# A nanobody against Rhizobium etli NrdI, mutant by mutant

A glycine, set in a helix among bulkier neighbours, was the most distinctive residue of this site on the protein NrdI from Rhizobium etli. Beside it lay a short strand and the loop leading into it.

Target sequence: MGLIVYYSSRSENTHRFVARLGLRAARIPASGADAFHIREPFVLVVPTYSSGDGKGAVPKQVIRCLNDAENRKHIRGVIAAGNSNFGETYGLAGDVISRKCQVPYLYRFELMGTEEDVANVKHGMERFWTREQL

Starting nanobody (VHH) sequence: EVQLVESGGGVVQPGGSLRLSCAASGFTFSIYPMYWYRQAAGIERELIASITSDGGTKYVDSVKGRFTISRDNSENTMYLQMNSLRAEDTGLYYCARNLYLFQSGPGKYLYWGQGTLVTVSS

The predicted pose of the binder on its target:
Amino acid sequence: MGLIVYYSSRSENTHRFVARLGLRAARIPASGADAFHIREPFVLVVPTYSSGDGKGAVPKQVIRCLNDAENRKHIRGVIAAGNSNFGETYGLAGDVISRKCQVPYLYRFELMGTEEDVANVKHGMERFWTREQL
Amino acid sequence: EVQLVESGGGVVQPGGSLRLSCAASGFTFSIYPMYWYRQAAGIERELIASITSDGGTKYVDSVKGRFTISRDNSENTMYLQMNSLRAEDTGLYYCARNLYLFQSGPGKYLYWGQGTLVTVSS
């Protein structure tokens, strides 16, 4: 089973979602001073920041992680958390990362996700890693 | 980027047949479920058939038994075989793919092709 890499803000919504998945996971540090190295295939779970004008949707900690090419070459897909109060573009961080890293946008959920979101992502991850071994 | 290109539309008499194709590019076709929609003039697009990545199919009642969805993952192409065509089958036919891979069934947010016109008239 592959690795979940995630970032979570002060709200901890993304952390709670990832914890409920029960999958192997690594959390991106809040501080840029800490080295963070990923050396195996992973799926990113990322919160979306407010997109008042569409800028800054991806947390800087995630950008810093993916600017390291040795980390970026291992990303296989992205899952985004958002808030539908931001309109139809909630989860914009998933779109940005999917396009820039050339990986599928796997799932989008609100806040800390529902039980259905957790079940959908668990099922999807199982199938996804099976396909990646081919 | 993601492209879906439909072809095979045309004019056909009632009772006739057409085979539509959807050529996909810009993504890993084999891992995505795919969908056919149709749109008659003045009506919203409606889902008519779906196919999973491993070939499971579903149809709406109005086309069941007359239409067959299929896919060839080696050619990155989805098909819709339409038999026993009726005047009410007239419309633009679109292939579609979910934006989010892990959604079950067709989602609210889709990538669309440009459509291919099917006209059933005598």
């Amino acid at each position: 089973m592959g690795l979940i890499v995630y970032y979570s803000s002060r709200s901890e919504n993304t952390h709670r979602f990832v914890a409920r998945l029960g999958l192997r996971a690594a959390r991106i540090p809040a501080s840029g001073a800490d080295a963070f190295h990923i050396r195996e295939p992973f799926v990113l779970v990322v919160p979306t920041y407010s997109s008042g004008d569409g800028k800054g949707a991806v947390p800087k900690q995630v950008i810093r992680c993916l600017n390291d090419a040795e980390n970026r070459k291992h990303i296989r897909g992205v899952i985004a958390a958002g808030n539908s109060n931001f309109g139809e573009t909630y989860g914009l961080a998933g779109d940005v990362i999917s396009r820039k890293c050339q990986v599928p946008y796997l799932y989008r959920f609100e806040l800390m996700g529902t039980e259905e979101d957790v079940a959908n992502v668990k099922h999807g991850m199982e199938r996804f890693w099976t396909r990646e071994q081919l | 980027e993601v492209q879906l290109v439909e072809s095979g539309g045309g004019v056909v008499q009632p009772g006739g047949s057409l085979r539509l194709s959807c050529a996909a590019s810009g993504f890993t076709f084999s891992i995505y479920p795919m969908y056919w929609y149709r749109q008659a003039a003045g009506i919203e697009r409606e889902l008519i058939a779906s196919i999973t990545s491993d070939g499971g199919t579903k149809y709406v009642d109005s086309v069941k038994g007359r239409f067959t969805i299929s896919r060839d993952n080696s050619e990155n192409t989805m098909y819709l075989q339409m038999n026993s065509l009726r005047a009410e089958d007239t419309g633009l036919y679109y292939c579609a793919r979910n934006l989010y891979l892990f959604q079950s069934g067709p989602g609210k947010y889709l990538y669309w092709g440009q459509g291919t016109l099917v006209t059933v008239s005598s």

Every structure, gain, loss and neutral effect described here was estimated by computation, not measured. Residues are numbered sequentially along each chain, not by an antibody scheme. Each mutant was compared with the parent sequence, meaning the best design up to that point.

In the starting nanobody, the CDR3 residues Y100, L101 and F102 lay along target residues Y105 to R108, with F102 reaching the helix at that glycine, G124. In CDR2, S53 formed a hydrogen bond to target R131.

## CDR1 and CDR3 along the target's loop and helix

The mutation Y32W, in CDR1, improved predicted binding. The tyrosine had only grazed target P104, whereas the tryptophan grazed both P104 and Y105. A broader ring may have covered this loop better, although such light contacts explained little. W32 became part of the parent sequence.

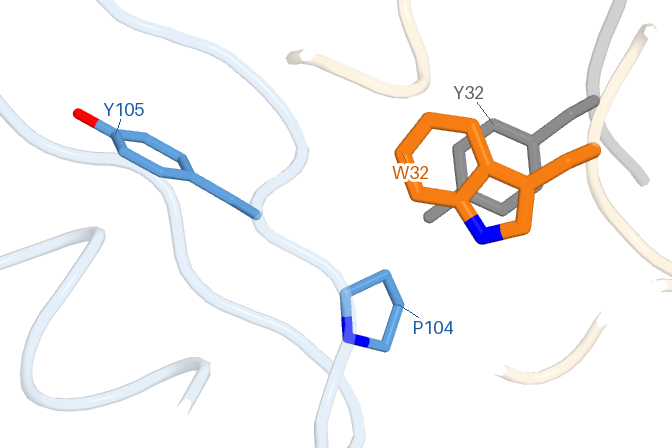
Y32W beside target P104 and Y105, with the old side chain in gray, the new one in orange and target residues in blue. Dashes in these pictures mark polar contacts in a single prediction; the text counts only contacts that most of the models share.

F102Q, in CDR3, was predicted to be strongly deleterious. The phenylalanine had shared a backbone hydrogen bond with target L106 and rested against L106, Y107, G124, M125 and F128. With glutamine, the nanobody could not be placed reliably. Glycine leaves room on a helix surface for a flat ring, and a polar amide was probably a poor substitute in that hydrophobic hollow.

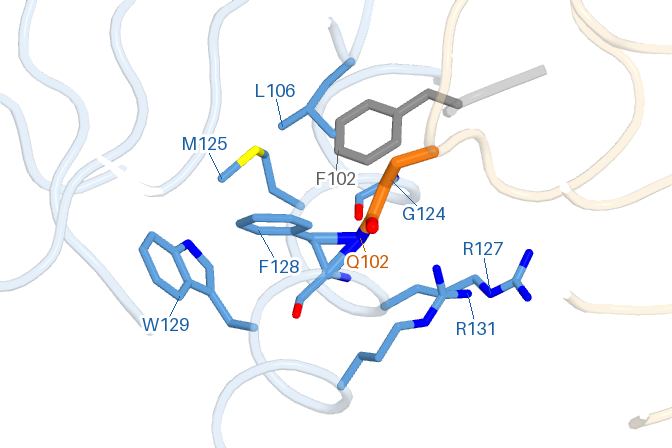
F102Q among target residues including L106, G124, M125 and F128.

Y100F left predicted binding essentially unchanged. This CDR3 ring still lay against target Y105, Y107 and R108, but the hydrogen bond to R108 disappeared with the hydroxyl group. That bond therefore seemed to contribute little. The parent sequence kept Y100.

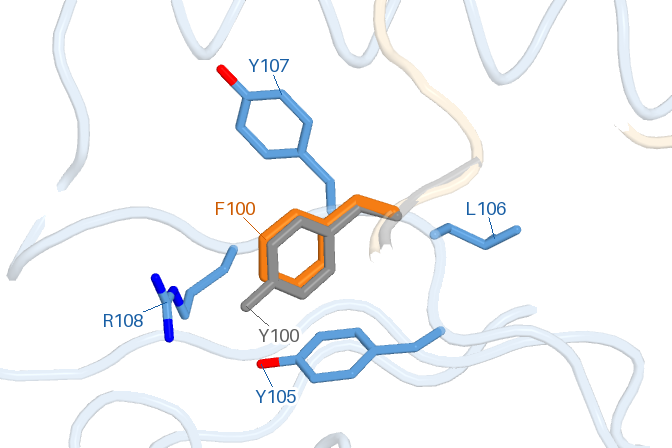
Y100F alongside target Y105, L106, Y107 and R108.

In CDR1, S30N was predicted to be neutral and was not retained. The serine had brushed target R131, and the asparagine made no lasting contact. At the rim of the interface, one small polar residue apparently served as well as another.

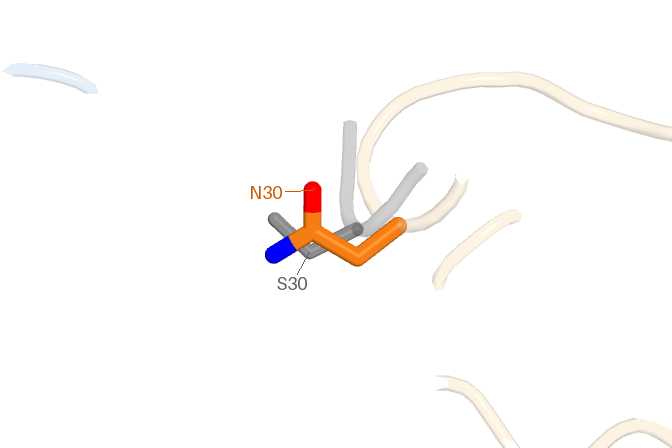
S30N, with no target residue near enough to be drawn.

The double mutant carrying I31E in CDR1 and L101W in CDR3 was predicted to bind far worse. I31 had leaned on target P104 and R131, while L101 had paired its backbone with target Y105 and L106 and nestled against L106 and F128. No dependable complex emerged for the mutant. Either the new charge or the added bulk could have been responsible, and this pair alone could not separate them.

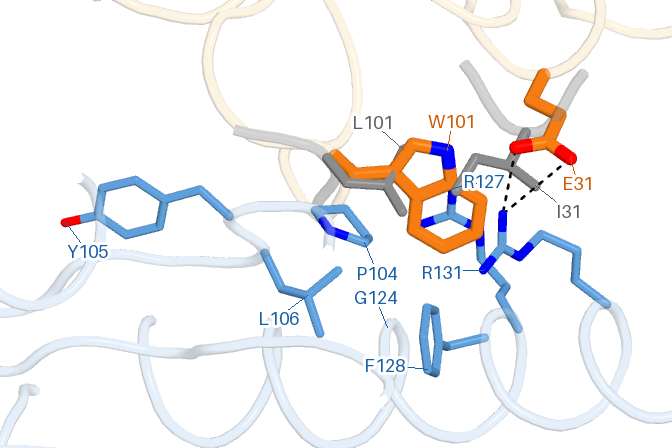
I31E and L101W with target residues including P104, L106, F128 and R131.

With Y100M, predicted binding was about the same. Methionine kept the tyrosine's packing against target Y105, Y107 and R108 and added L106, but lacked the hydrogen bond to R108. Binder W32 also settled onto target P104. A flexible hydrophobic chain thus seemed able to stand in for the ring, though with no advantage, and Y100 stayed.

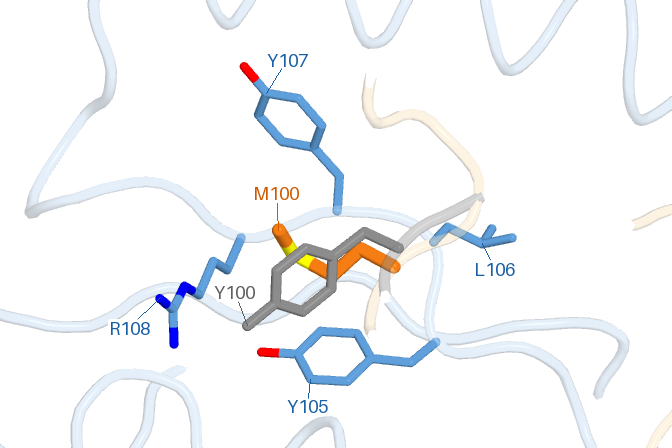
Y100M next to target Y105, L106, Y107 and R108.

## The hollow at target G124

F102K greatly reduced predicted binding. The ring's contacts had spanned target L106, Y107 and the helix, whereas the lysine mutant had no well-defined position on the target. Despite its long hydrocarbon stem, lysine ends in a charge that was probably costly to bury there.

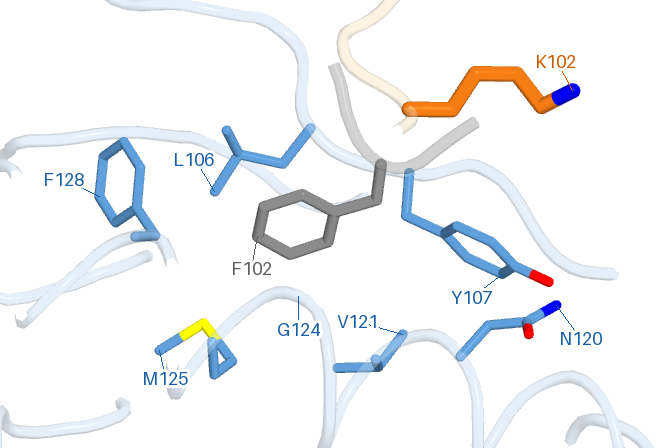
F102K, laid onto the parent's pose, with target residues including L106, Y107, G124 and F128.

The F102I mutant was predicted to bind worse. Isoleucine preserved the backbone hydrogen bond to target L106 and still met L106, Y107 and G124, but it lost M125 and F128. Hydrophobic character appeared sufficient to hold the arrangement together, while the shorter, branched side chain covered less of the helix. F102 remained in the parent sequence.

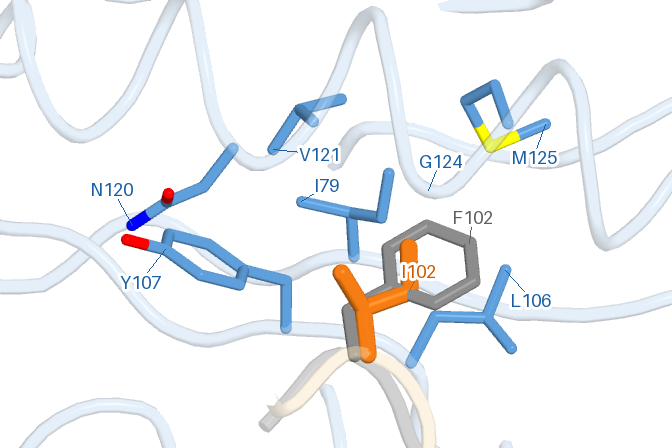
F102I among target residues including L106, Y107, G124 and M125.

## CDR2 and the edge of the site

S53E was predicted to be neutral. In the parent, this CDR2 serine only skimmed target R131, and the glutamate formed a salt bridge with target R127. An exposed ion pair often gains little more than it costs to strip water from the charges, which may have been the case here. The mutation was not carried forward.

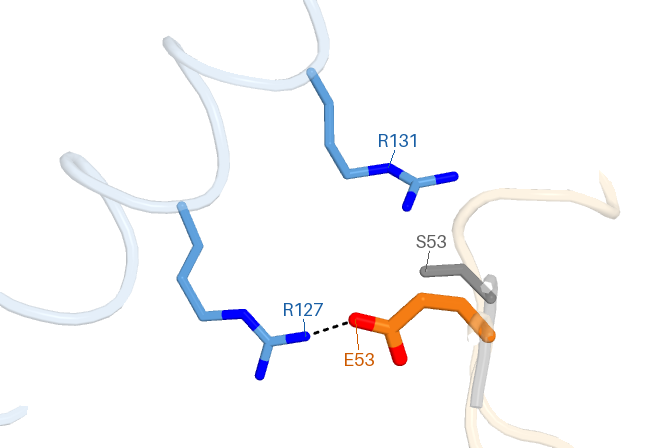
S53E near target R127 and R131.

Next door, T52N left predicted binding unchanged. Neither threonine nor asparagine stayed in contact with the target, consistent with a position that had little direct part in the interface. T52 was kept.

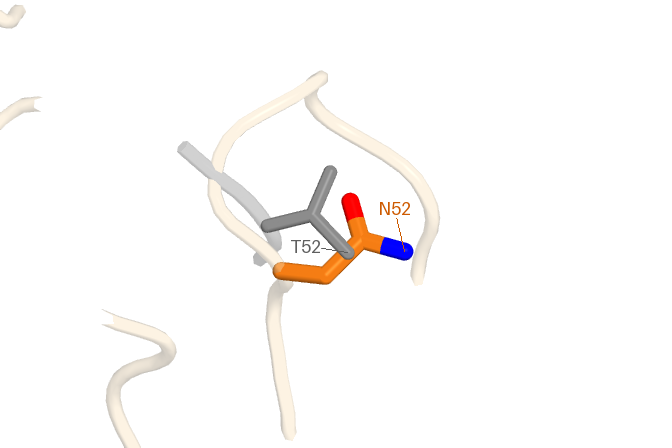
T52N, with no target residue close enough to appear.

## The target's P104 loop and the adjoining helix

Predicted binding fell sharply with W32M. The tryptophan had made only glancing contact with target P104 and Y105, yet the methionine mutant gave no trustworthy complex. Those contacts did not account for so large an effect. Since tryptophan ranked above tyrosine, and both gave a defined complex, a large aromatic ring may have helped support the nanobody's own loops.

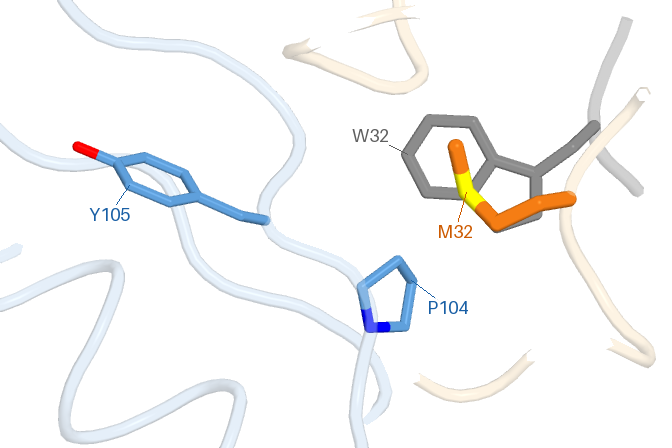
W32M beside target P104 and Y105.

Together, S53R and L101N were predicted to be highly deleterious. S53 had been just within reach of target R131, and L101 had provided backbone pairing with the target loop and hydrophobic contact with L106 and F128. The mutant's placement was uncertain. Arginine might have been repelled by the target's arginines, or asparagine might have suited the nonpolar patch poorly, but neither mutation was tested alone.

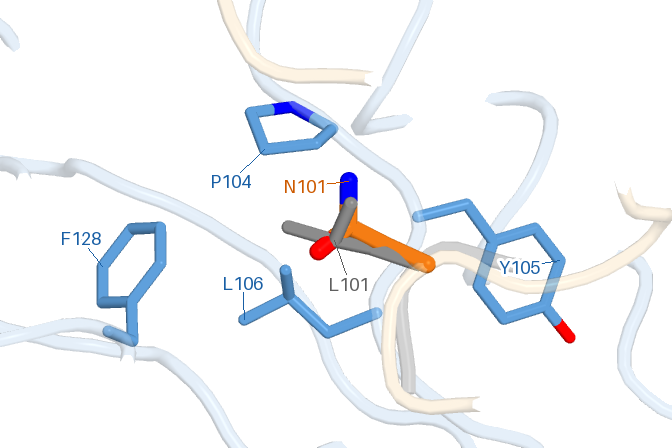
L101N with target P104, Y105, L106 and F128.

The F102E mutant was predicted to bind much worse. In place of the ring's fit against target L106, Y107 and the helix, no reliable arrangement was found. Neutral polar, positive and negative side chains had now fared alike at this position, suggesting that the difficulty lay in polarity and lost packing, whatever the charge.

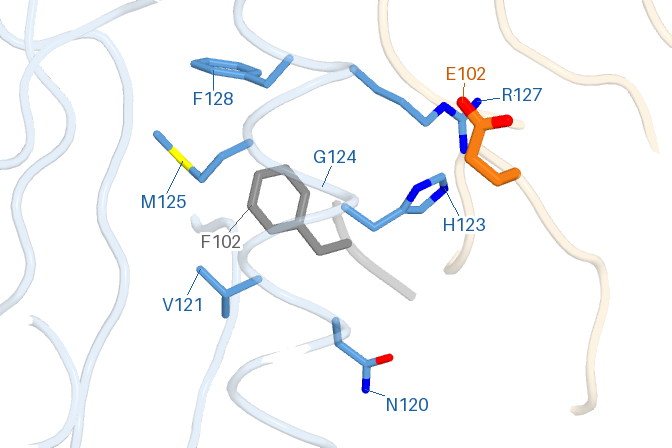
F102E, laid onto the parent's pose, with target residues including V121, G124, M125 and F128.

## The flanks of CDR3

The combination of L99V and S104T improved predicted binding. At binder position 99, valine brushed target Y105 just as leucine had, and at binder position 104 neither residue held a contact. Elsewhere, F102 gained packing against target V121. The β-branched side chains may have adjusted the loop's shape, but the gain could not be assigned to either one. Both entered the parent sequence.

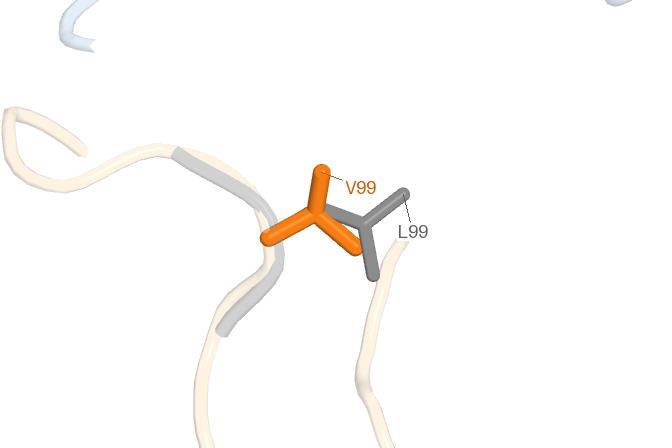
L99V, with no target residue near enough to be shown.

V99K was predicted to be beneficial. Where valine had scarcely reached target Y105, lysine lay against it and formed a salt bridge with target D95. Both parts of the side chain seemed useful, the hydrocarbon stem for packing and the amino group for pairing with the acid. K99 was carried forward.

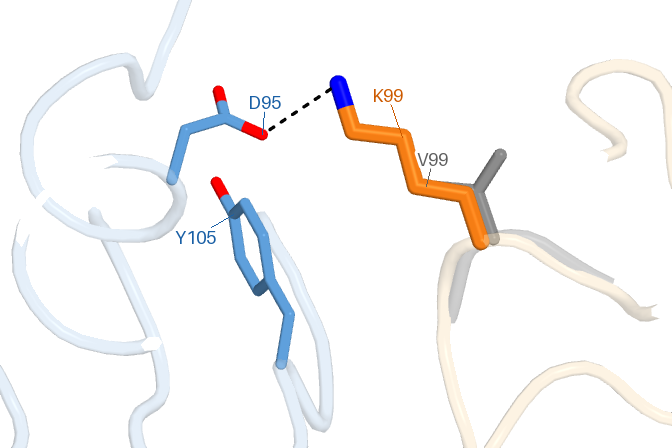
V99K with target D95 and Y105.

## Around target R127 and R131

I31L made no appreciable difference to predicted binding. In this parent, the CDR1 isoleucine touched target P104 and R131 only lightly, and leucine did the same while also grazing E132. The two hydrophobic isomers appeared interchangeable, and I31 stayed.

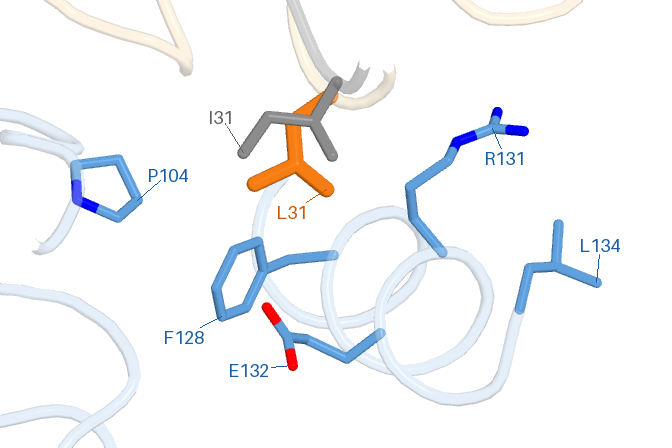
I31L near target residues including P104, R131 and E132.

On its own, L101W was predicted to be neutral. Tryptophan kept the backbone hydrogen bonds to target Y105 and L106 and the packing against L106 and F128, while trading P104 for R127 and R131. Binder F102 also gained contact with target I79. This tolerance pointed to I31E as the likelier cause of the loss in the I31E and L101W double mutant, although the parent sequence had changed in between. L101 was retained.

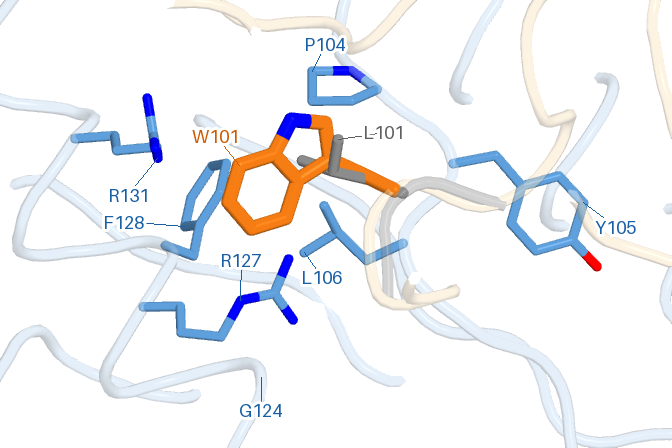
L101W among target residues including P104, L106, R127, F128 and R131.

Introduced into the current parent sequence, S53E again left predicted binding unchanged. The serine's faint contact with target R131 gave way to salt bridges with both R127 and R131, along with packing against R131. Even these additions brought no net benefit, perhaps because water competed well for the charges. S53 stayed.

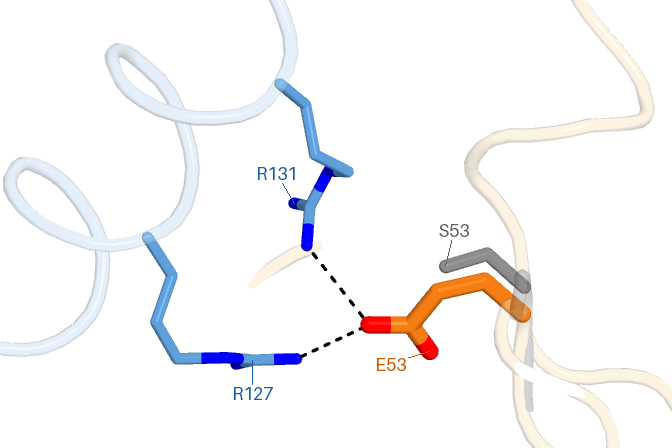
S53E with target R127 and R131.

## The whole interface

The best design overall was the V99K mutant, which differed from the starting nanobody by Y32W, L99K and S104T and was predicted to bind far better.

Its sequence: EVQLVESGGGVVQPGGSLRLSCAASGFTFSIWPMYWYRQAAGIERELIASITSDGGTKYVDSVKGRFTISRDNSENTMYLQMNSLRAEDTGLYYCARNKYLFQTGPGKYLYWGQGTLVTVSS

Its interface was modelled with confidence. Binder residues K99 to F102 ran along the target's loop and strand and into the hollow at G124, while W32 rested on target P104. Further along CDR3, K108 formed a salt bridge with target E88, and Y109 formed hydrogen bonds to target E88 and R108. Neither of these binder residues was mutated, so their contributions remained untested.

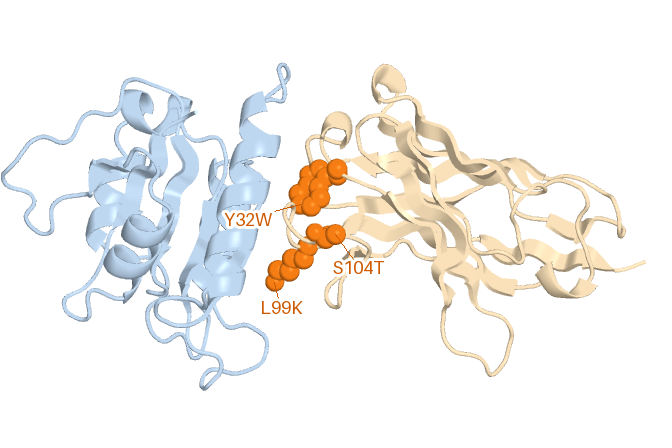
The final complex, with the target in pale blue, the nanobody in pale orange and side chains that differ from the start as orange spheres.

For this target, the predictions favored a CDR3 that paired its backbone with target Y105 and L106 and placed phenylalanine at binder position 102, against the helix at target G124. They also favored a large aromatic residue at binder position 32 and a lysine at 99, able to reach target D95 while lying against Y105. Threonine at binder position 104 was favored only as part of a pair. Binder positions 100 and 101 allowed some choice among sizeable hydrophobic residues, with tyrosine, phenylalanine or methionine at the first and leucine or tryptophan at the second.

The predictions disfavored polar or charged residues at binder position 102 and, less severely, isoleucine there, as well as methionine at 32. Glutamate at 31, arginine at 53 and asparagine at 101 were suspect, though only on evidence from double mutants. Salt bridges from CDR2 to the target's arginines offered no predicted advantage.